# Substitutions in a nanobody directed at a RimJ/RimL family N-acetyltransferase

The target is a RimJ/RimL family protein N-acetyltransferase from Actinomycetes. The site combines a helix-and-loop region rich in prolines and aromatic residues with a sheet carrying both charged and nonpolar side chains. The binder is a 126-residue nanobody that engages it mainly through CDR3.

Target sequence: MPHSVHLTPLDADGIERLLAVAVAEATEWDVMPPVDGPPGWSPTRQDAFRRFYRQHHEVMYEVVADDRTVGMIRLTPSGHDGVVETGMWLGRSARGQGIGSGALRAVLRRAVESKWKTVVADTTPENAPAIAALVGCGAVVSQVGDRVVGTFVL

Starting nanobody: QVQLQESGGGLVQAGGSLRLSCAASGSDYGFPKMGWYRQAPGKEREFVAGINWRGSTDYADSVKGRFTISRDNAKNTVYLQMNSLKPEDTAVYYCAVSTSWGSGGSLRSSLFYQYWGQGTQVTVSS

Predicted starting complex, target first:
């Protein structure tokens, strides 16, 4: 059965839910900017996570699958007229289950509602699941250097 | 607000060298990607070089071996050392930076850079 996936605009309570997912199911380097210190989720790194997400929450959504927060997806203006970038992370337990494709479809609907003309994303050539999700959601994909770029014309 | 300040452009004879600098400010968490693009008269803007926050680099084939990109994370400054310059390197060079953390992101695609400098002219005479 497909998961029920929806997006919730990120707010203060959502940041705490995302932090809990990150601590349990993610590597800090994959979900936030680098912070000095030993690896792992020290209180200092958790506070840095909160500050980063608070500063950027306006372009971010919680990914909610089956009524549980499982990750984050964003729509970041690219600086090019009508173009927005998307990127996401999911906790390890939420990967490989179609949740990423569901989140991507949902954020594309948000992009249409917000009158964006183009959504762009990228991944590595080795990330077959991400490429399949991009293609399955309607992206035209091309390899650009060592990356695969997906483009959605809305 | 993110601000970019380019410097180091100018006129140089073929075979010569120039070093471009771009100081970026206005991001509390720095810049995951920084890069250089160029645009010659009558041509499309093209990728020259990019560098991520860990120091991984990418170069256009036309400049590989002659140009070196580097960055100073403490100063949020990206550099382009341009050696063995040729007349076809004549262009306006643009600094570009990304503020999008949490994803890989292409170093080559201009669509993944949110902020762009005003450009600095590089002219290589024969």
């Amino acid at each position: 059965m497909p998961h029920s996936v929806h997006l919730t605009p990120l707010d203060a309570d959502g940041i705490e839910r995302l932090l809990a997912v990150a601590v349990a199911e993610a590597t800090e380097w994959d979900v936030m900017p680098p912070v000095d210190g030993p690896p792992g989720w020290s209180p200092t790194r958790q506070d840095a996570f909160r500050r980063f997400y608070r500063q950027h929450h306006e372009v971010m959504y919680e990914v909610v699958a089956d009524d549980r927060t499982v990750g984050m997806i964003r729509l970041t203006p690219s600086g090019h007229d009508g173009v927005v970038e998307t990127g996401m992370w999911l906790g390890r337990s939420a990967r490989g289950q179609g949740i990423g494709s569901g989140a991507l479809r949902a954020v594309l609907r948000r992009a249409v509602e917000s009158k964006w003309k183009t959504v762009v994303a990228d991944t590595t050539p080795e990330n077959a699941p991400a490429i399949a999700a991009l293609v399955g959601c309607g992206a035209v994909v091309s390899q650009v250097g060592d990356r695969v770029v997906g483009t959605f014309v809305l | 607000q993110v601000q970019l300040q380019e410097s180091g452009g100018g006129l140089v004879q073929a075979g010569g060298s120039l070093r471009l600098s771009c100081a970026a400010s206005g991001s509390d968490y720095g810049f995951p990607k920084m890069g250089w693009y160029r645009q010659a008269p009558g041509k499309e803007r093209e990728f020259v070089a990019g560098i991520n926050w860990r120091g991984s680099t990418d170069y256009a084939d036309s400049v590989k071996g002659r140009f070196t990109i580097s960055r100073d994370n403490a100063k949020n400054t990206v550099y382009l050392q341009m050696n063995s310059l040729k007349p076809e390197d004549t262009a306006v060079y643009y600094c570009a930076v990304s503020t999008s953390w949490g994803s890989g992101g292409s170093l080559r695609s201009s669509l993944f850079y949110q902020y762009w400098g005003q450009g600095t002219q590089v002219t290589v005479s024969s």

Every structure, gain, loss and neutral effect described here is computed rather than measured. Numbering is sequential along each chain, not by an antibody scheme. Residues belong to the binder unless labelled as the target's. Each mutant is made from and compared with the reference, the best design so far.

## Asp28Leu/Leu111Ser

Asp28 in CDR1 grazes target Gln55, while Leu111 in CDR3 rests on target His80 and Val120. With both substitutions, the nanobody is predicted to be a weaker binder. No reliable pose emerges. Serine may be too small and polar to replace the leucine, although either change could be responsible.

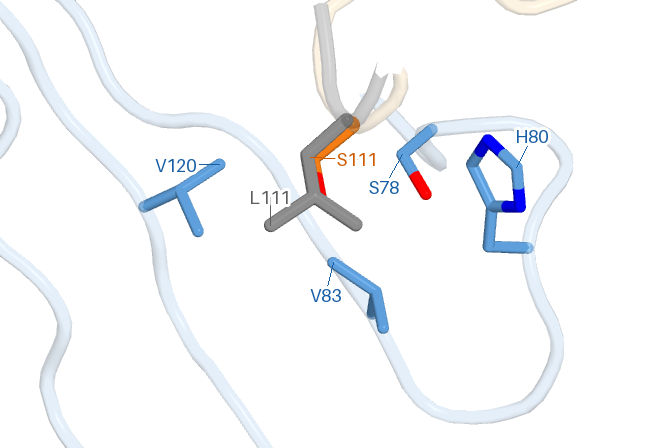
Leu111Ser near target His80 and Val120, with the old side chain gray, the new one orange and target residues blue. Throughout, dashed lines are the polar contacts of just the one model drawn; the text goes by what most predictions agree on, which may be fewer bonds.

## Arg108Phe/Phe112Leu

In CDR3, Arg108 lies against target Val144 and Gly145, and Phe112 against target Glu85, Val120, Ala121, Asp122 and Val149. Predicted binding goes down for this pair. The binder cannot be placed with confidence, perhaps because leucine covers less of the sheet than a flat ring does.

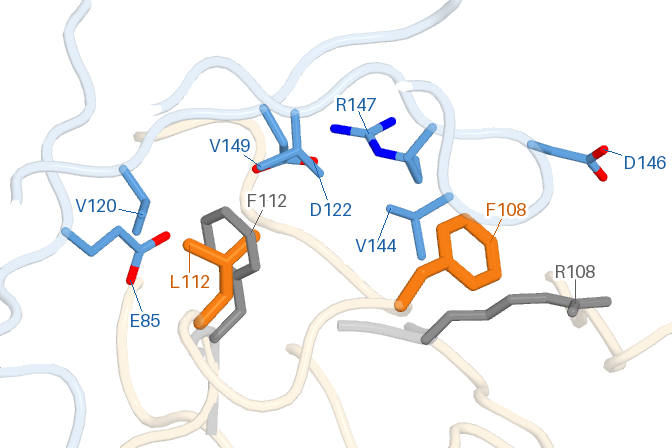
Arg108Phe/Phe112Leu with target Glu85, Val120, Asp122, Val144 and Arg147.

## Gly105Ala/Phe112Trp

Gly105 in CDR3 makes a backbone hydrogen bond to target Asp122, which Phe112 also touches. With these substitutions, affinity will probably decrease. The pose is uncertain. Tryptophan may overfill the space, or alanine may restrict the loop.

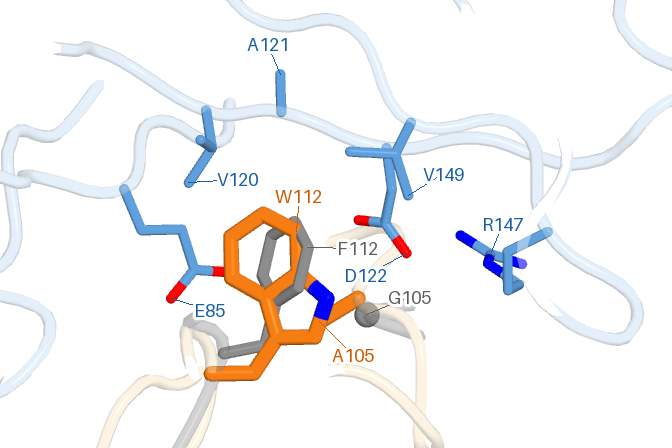
Gly105Ala/Phe112Trp with target Val120, Asp122, Arg147 and Val149.

## Arg54Leu/Gln114His

Arg54 in CDR2 brushes target Trp29, while Gln114 in CDR3 contacts target Ser78 and hydrogen-bonds to target Glu85. The computed verdict on this mutant is detrimental. No dependable pose results. Histidine might not reproduce glutamine's reach, but its effect is not isolated.

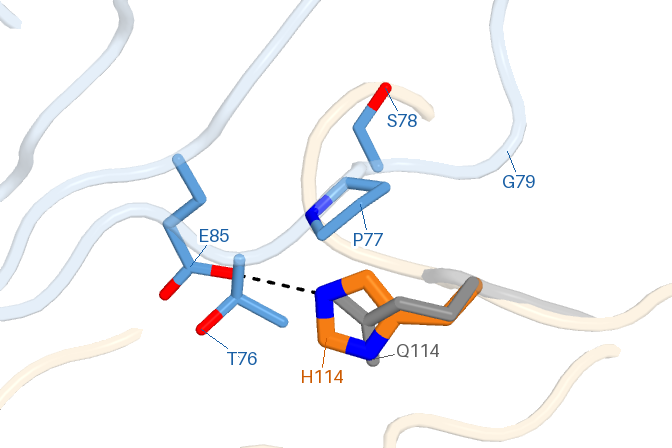
Gln114His near target Pro77, Ser78 and Glu85.

## Ser106Lys

Ser106 in CDR3 hydrogen-bonds through its backbone to target Asp122 and lies against target Arg147. Swapping in lysine gives a weaker predicted binder. Its placement is unresolved, but a long cationic chain plausibly fits poorly beside the target arginine.

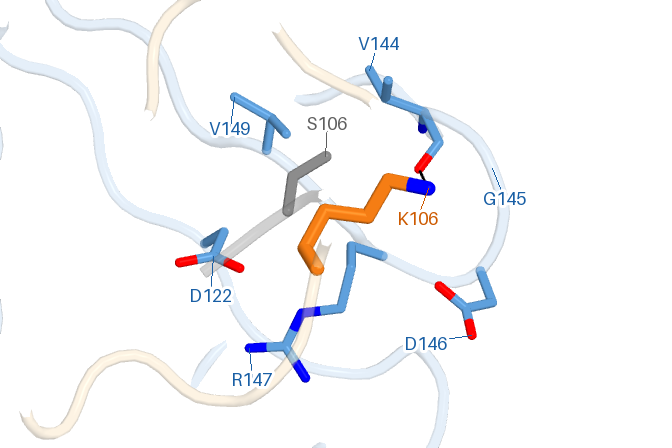
Ser106Lys near target Asp122, Arg147 and Val149.

## Arg54Met/Leu111Asp

Arg54 lies at the edge of target Trp29, and Leu111 covers target His80 and Val120. Modelled binding falls when both are replaced. The pose is unreliable. A carboxylate probably suits this partly nonpolar patch poorly, though methionine may share the blame.

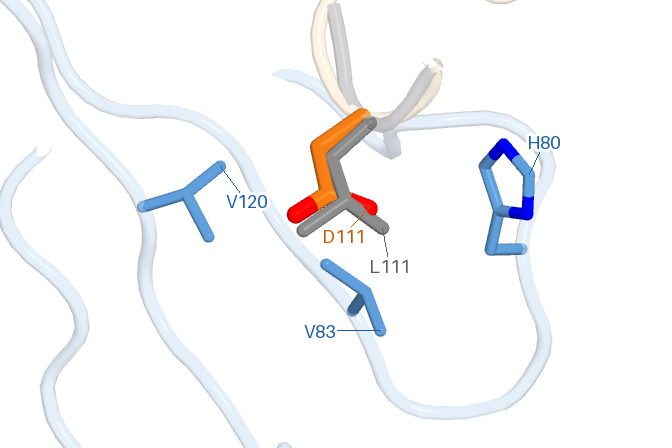
Leu111Asp, overlaid on the earlier design's pose, with target His80, Val83 and Val120.

## Tyr29Phe

Tyr29 in CDR1 contacts target Pro33, Phe52 and Gln55 and hydrogen-bonds to the backbone of target Phe52. With phenylalanine here, affinity is expected to increase greatly, and this mutant becomes the reference. The ring now sits against target Pro33, Arg51 and Phe52. Although the hydrogen bond disappears, losing the hydroxyl may let the ring settle better and spare the cost of stripping water from a polar group.

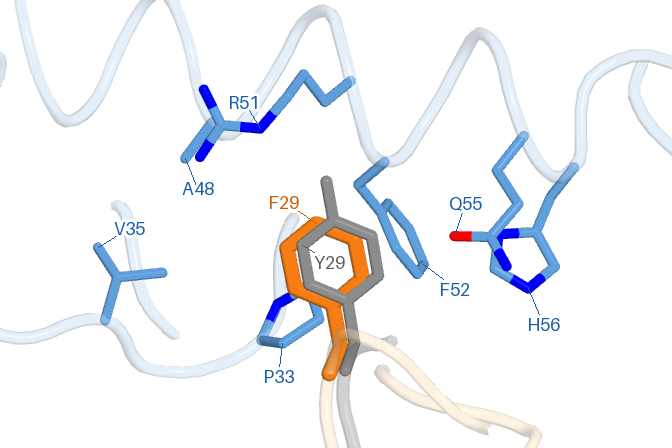
Tyr29Phe among target Pro33, Arg51, Phe52 and Gln55.

## Ser110Tyr

Ser110 in CDR3 makes a backbone hydrogen bond to target His80. Tyrosine is computed to be essentially inconsequential, so the reference stands. It keeps the bond and adds packing against the histidine, which apparently contributes little in this background.

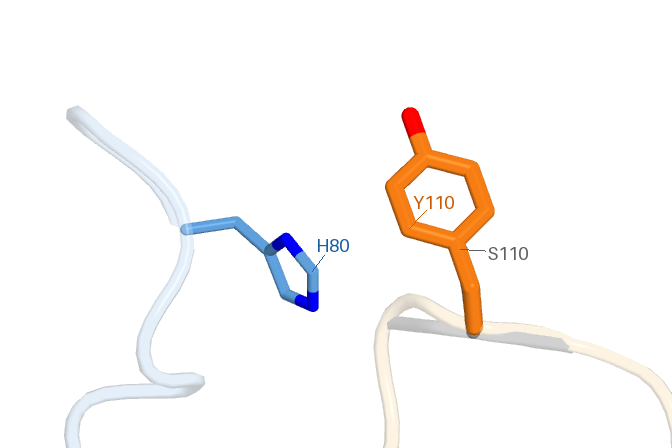
Ser110Tyr beside target His80.

## Ser103His/Ser106Glu

In this reference, Ser103 in CDR3 only skims target Arg74, Glu85, Gly87 and Asp122, while Ser106 meets target Asp122 and Arg147. Replacing both leaves a weaker predicted binder. His103 contacts target Asp30. Glu106 keeps the backbone bond and lies against target Asp122, Val144 and Arg147. The nearby aspartate may offset any attraction to the arginine, or histidine may be too bulky.

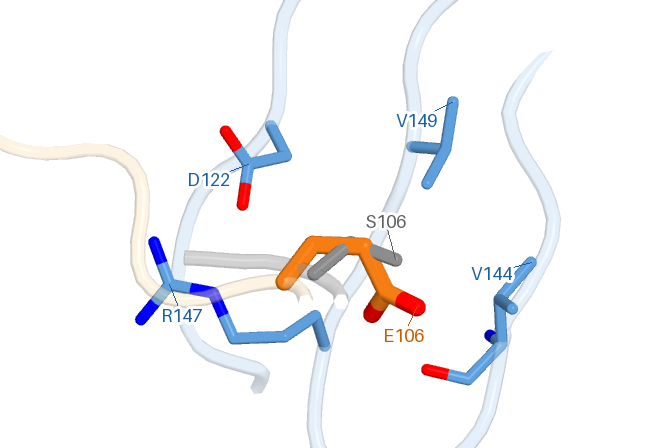
Ser106Glu with target Asp122, Val144, Arg147 and Val149.

## Ser106Val/Tyr113Trp

Ser106 sits by target Asp122 and Arg147, and Tyr113 in CDR3 lightly touches target Ser78 and His80. Predicted binding goes up, and both substitutions are carried forward. Val106 gives up the backbone bond but nestles against target Asp122, Arg147 and Val149. Trp113 remains peripheral, and Ser100 gains a hydrogen bond to target Arg74. Compact nonpolar packing at 106 is a plausible explanation, though neither change is tested alone.

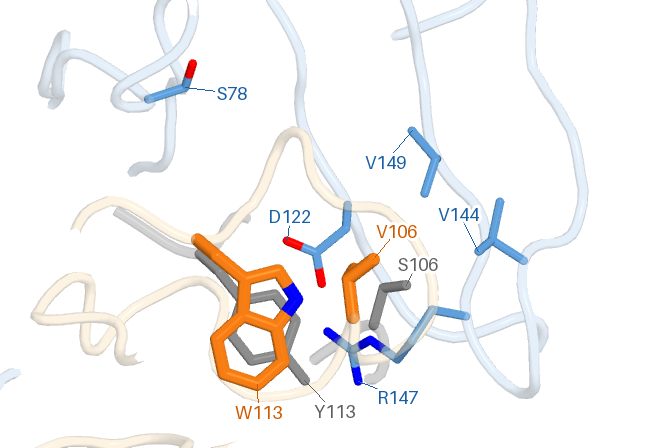
Ser106Val/Tyr113Trp with target Ser78, Asp122, Arg147 and Val149.

## Ser103Glu/Gly105Phe

Ser103 now hydrogen-bonds to target Glu85 and Asp122, while Gly105 grazes target Asp146 and Arg147. With this pair of substitutions, affinity will probably decrease sharply. No trustworthy pose is found. Glutamate would put a negative charge beside two target carboxylates, and phenylalanine may crowd the loop.

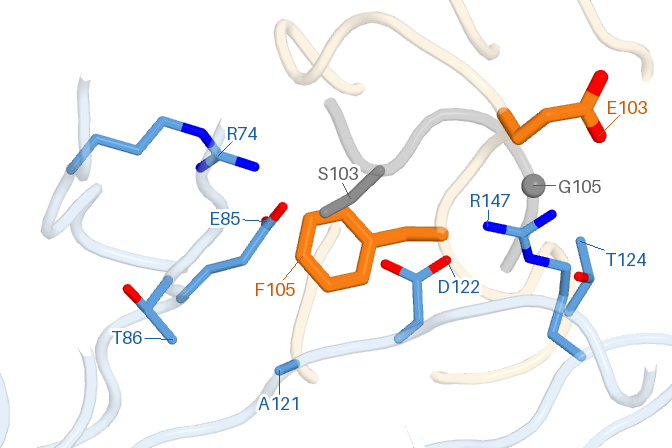
Ser103Glu/Gly105Phe, overlaid on the earlier design's pose, with target Arg74, Glu85, Asp122 and Arg147.

## Gly102Val/Gly105Asp

Both CDR3 glycines make only slight contact, Gly102 with target Arg74 and Asp122, and Gly105 with target Asp146 and Arg147. The computed verdict is beneficial, and this mutant becomes the reference. Val102 reaches target Val31, Met72, Met88 and Trp89, and its backbone hydrogen-bonds to target Arg74. Asp105 makes little contact.

Elsewhere, Asp28 gains a hydrogen bond to target Gln55, and the Ser103 backbone gains one to target Arg74. The bonds from Ser100 to target Arg74 and from Ser103 to target Glu85 are lost. Filling a hydrophobic pocket probably helps, although the two substitutions are not separated.

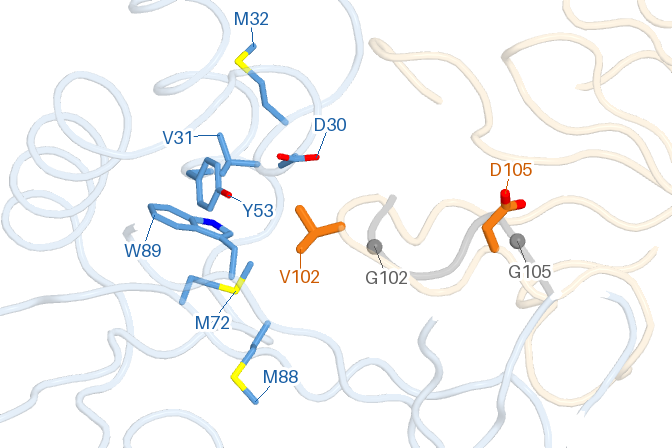
Gly102Val/Gly105Asp with target Val31, Met72, Met88 and Trp89.

## Val102Phe

Val102 occupies the pocket lined by target Val31, Met72, Met88 and Trp89. Swapping in phenylalanine is predicted to weaken binding. The ring contacts target Asp30, Val31, Met32, Phe52 and Met72, leaving target Met88 and Trp89. Ser103 regains its bond to target Glu85, but the backbone bonds from positions 102 and 103 to target Arg74 disappear. The ring seems too large to sit where valine does.

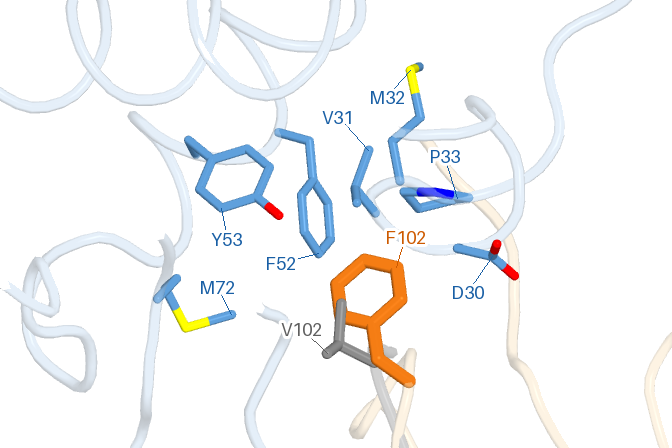
Val102Phe with target Asp30, Val31, Met32, Phe52 and Met72.

## Val102Thr

Val102 combines pocket packing with a backbone bond to target Arg74. Modelled binding drops steeply with threonine. Thr102 hydrogen-bonds to target Arg74 but loses the packing, while Ser103 loses its bonds to that arginine and Asp28 its bond to target Gln55. Because threonine and valine are similar in shape, the result suggests that the pocket needs a nonpolar occupant.

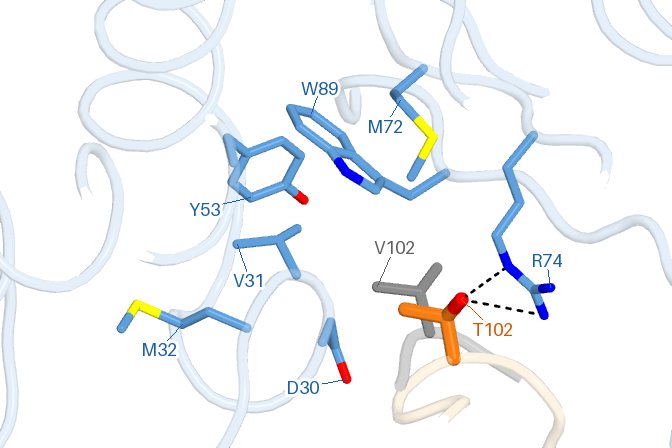
Val102Thr with target Val31, Met72, Arg74 and Trp89.

## Arg108Asp

Arg108 now only brushes target Val144 and Gly145. With aspartate here, affinity is expected to decrease greatly. The pose shifts, and Asp108 forms a salt bridge with target Arg147 and a backbone-to-backbone bond with target Asp122. Asp105 pairs with target Arg95 and bonds to target Asn127, but approaches the like charge of target Asp30. Val102 loses target Val31, Trp89 and its bond to target Arg74. The new ion pairs apparently cannot repay the disrupted pocket.

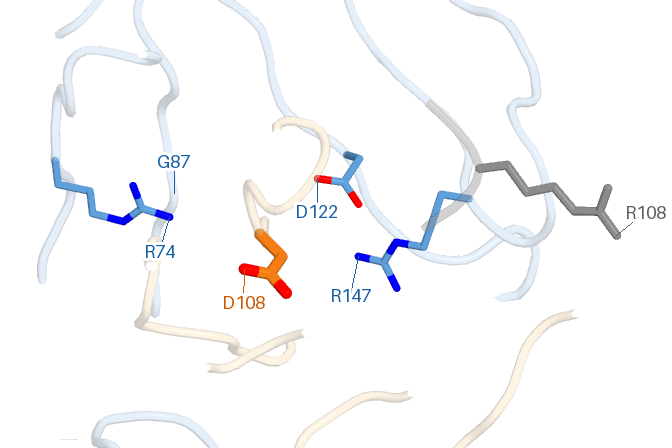
Arg108Asp, with the old binder overlaid on the new pose, near target Arg74, Asp122 and Arg147.

## Val106Tyr/Ser110Leu

Val106 rests on target Asp122, Val144, Arg147 and Val149, while the Ser110 backbone bonds to target His80. This mutant is computed to be strongly detrimental. Leu110 keeps that bond, and Tyr106 keeps its neighbours except target Val144. Further away, Val102 loses target Val31, and Asp28 and Ser100 lose their bonds to target Gln55 and Glu85, respectively. Added bulk at either position may displace the loop.

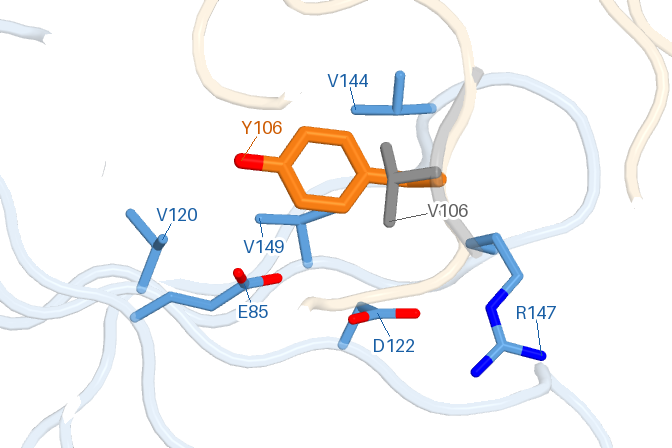
Val106Tyr with target Asp122, Val144, Arg147 and Val149.

## Ser110Tyr in the current reference

Ser110 still holds target His80 through its backbone. Swapping in tyrosine now gives a stronger predicted binder, and the substitution is kept. As before, Tyr110 retains the bond and lies against the histidine. This time, the Trp113 backbone also bonds to target His80, and framework Trp116 packs against it. Gln114 trades its bond to target Glu85 for one to the backbone of target Pro77. The intervening substitutions may allow this rearrangement, which would explain why the same change was neutral earlier.

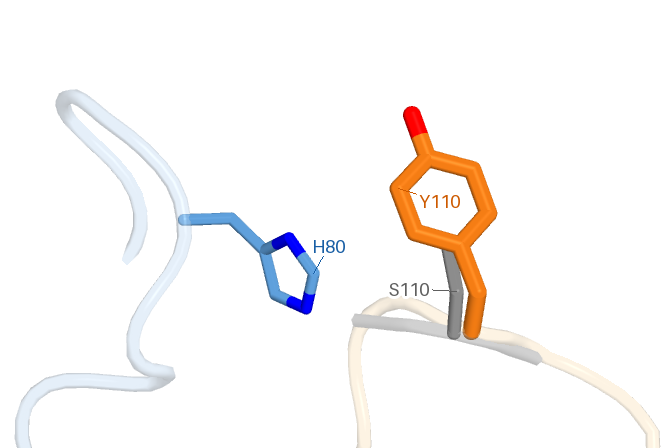
Ser110Tyr next to target His80.

## The resulting design

The best design carries Tyr29Phe/Gly102Val/Gly105Asp/Ser106Val/Ser110Tyr/Tyr113Trp. It is predicted to bind far better than the starting nanobody, with a confidently modelled interface.

Final nanobody: QVQLQESGGGLVQAGGSLRLSCAASGSDFGFPKMGWYRQAPGKEREFVAGINWRGSTDYADSVKGRFTISRDNAKNTVYLQMNSLKPEDTAVYYCAVSTSWVSGDVLRSYLFWQYWGQGTQVTVSS

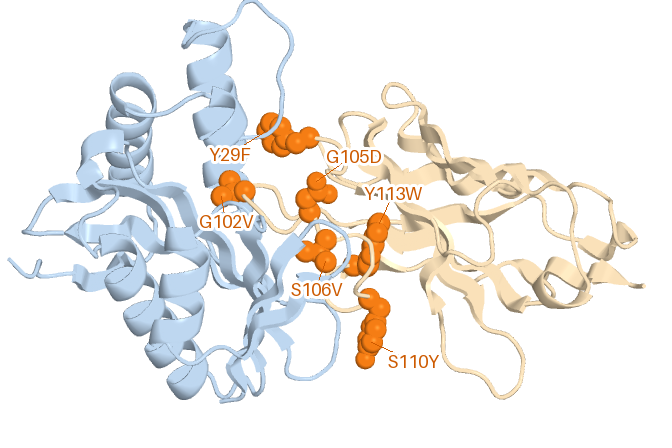
The whole final complex, with the target pale blue, the binder pale orange and side chains that differ from the start as orange spheres.

## What the target wants from a binder

The predictions favor aromatic rings on the helix-and-loop region: Phe29 and Trp101 against target Pro33 and Phe52, and Trp53 against target Trp29 and Pro34. Position 102 calls for a small, nonpolar side chain such as valine in the pocket by target Met72 and Trp89. Backbone bonds from positions 101 to 103 hold target Arg74, while Ser100 bonds to target Glu85.

On the sheet, the favored designs have compact Val106 and retain Phe112. Around target His80 they keep Leu111 and, in a suitable background, gain from Tyr110. Trp101 and Trp53 are never varied, and Leu111 and Phe112 change only in double mutants, so their requirements are less certain.

The predictions disfavor a ring hydroxyl at 29, a polar or bulky residue at 102, lysine at 106 and aspartate at 108. Double mutants also caution against large residues at 103 and 106 and polar ones at 111. Overall, they favor well-fitted nonpolar packing over hydrogen bonds or salt bridges gained at its expense.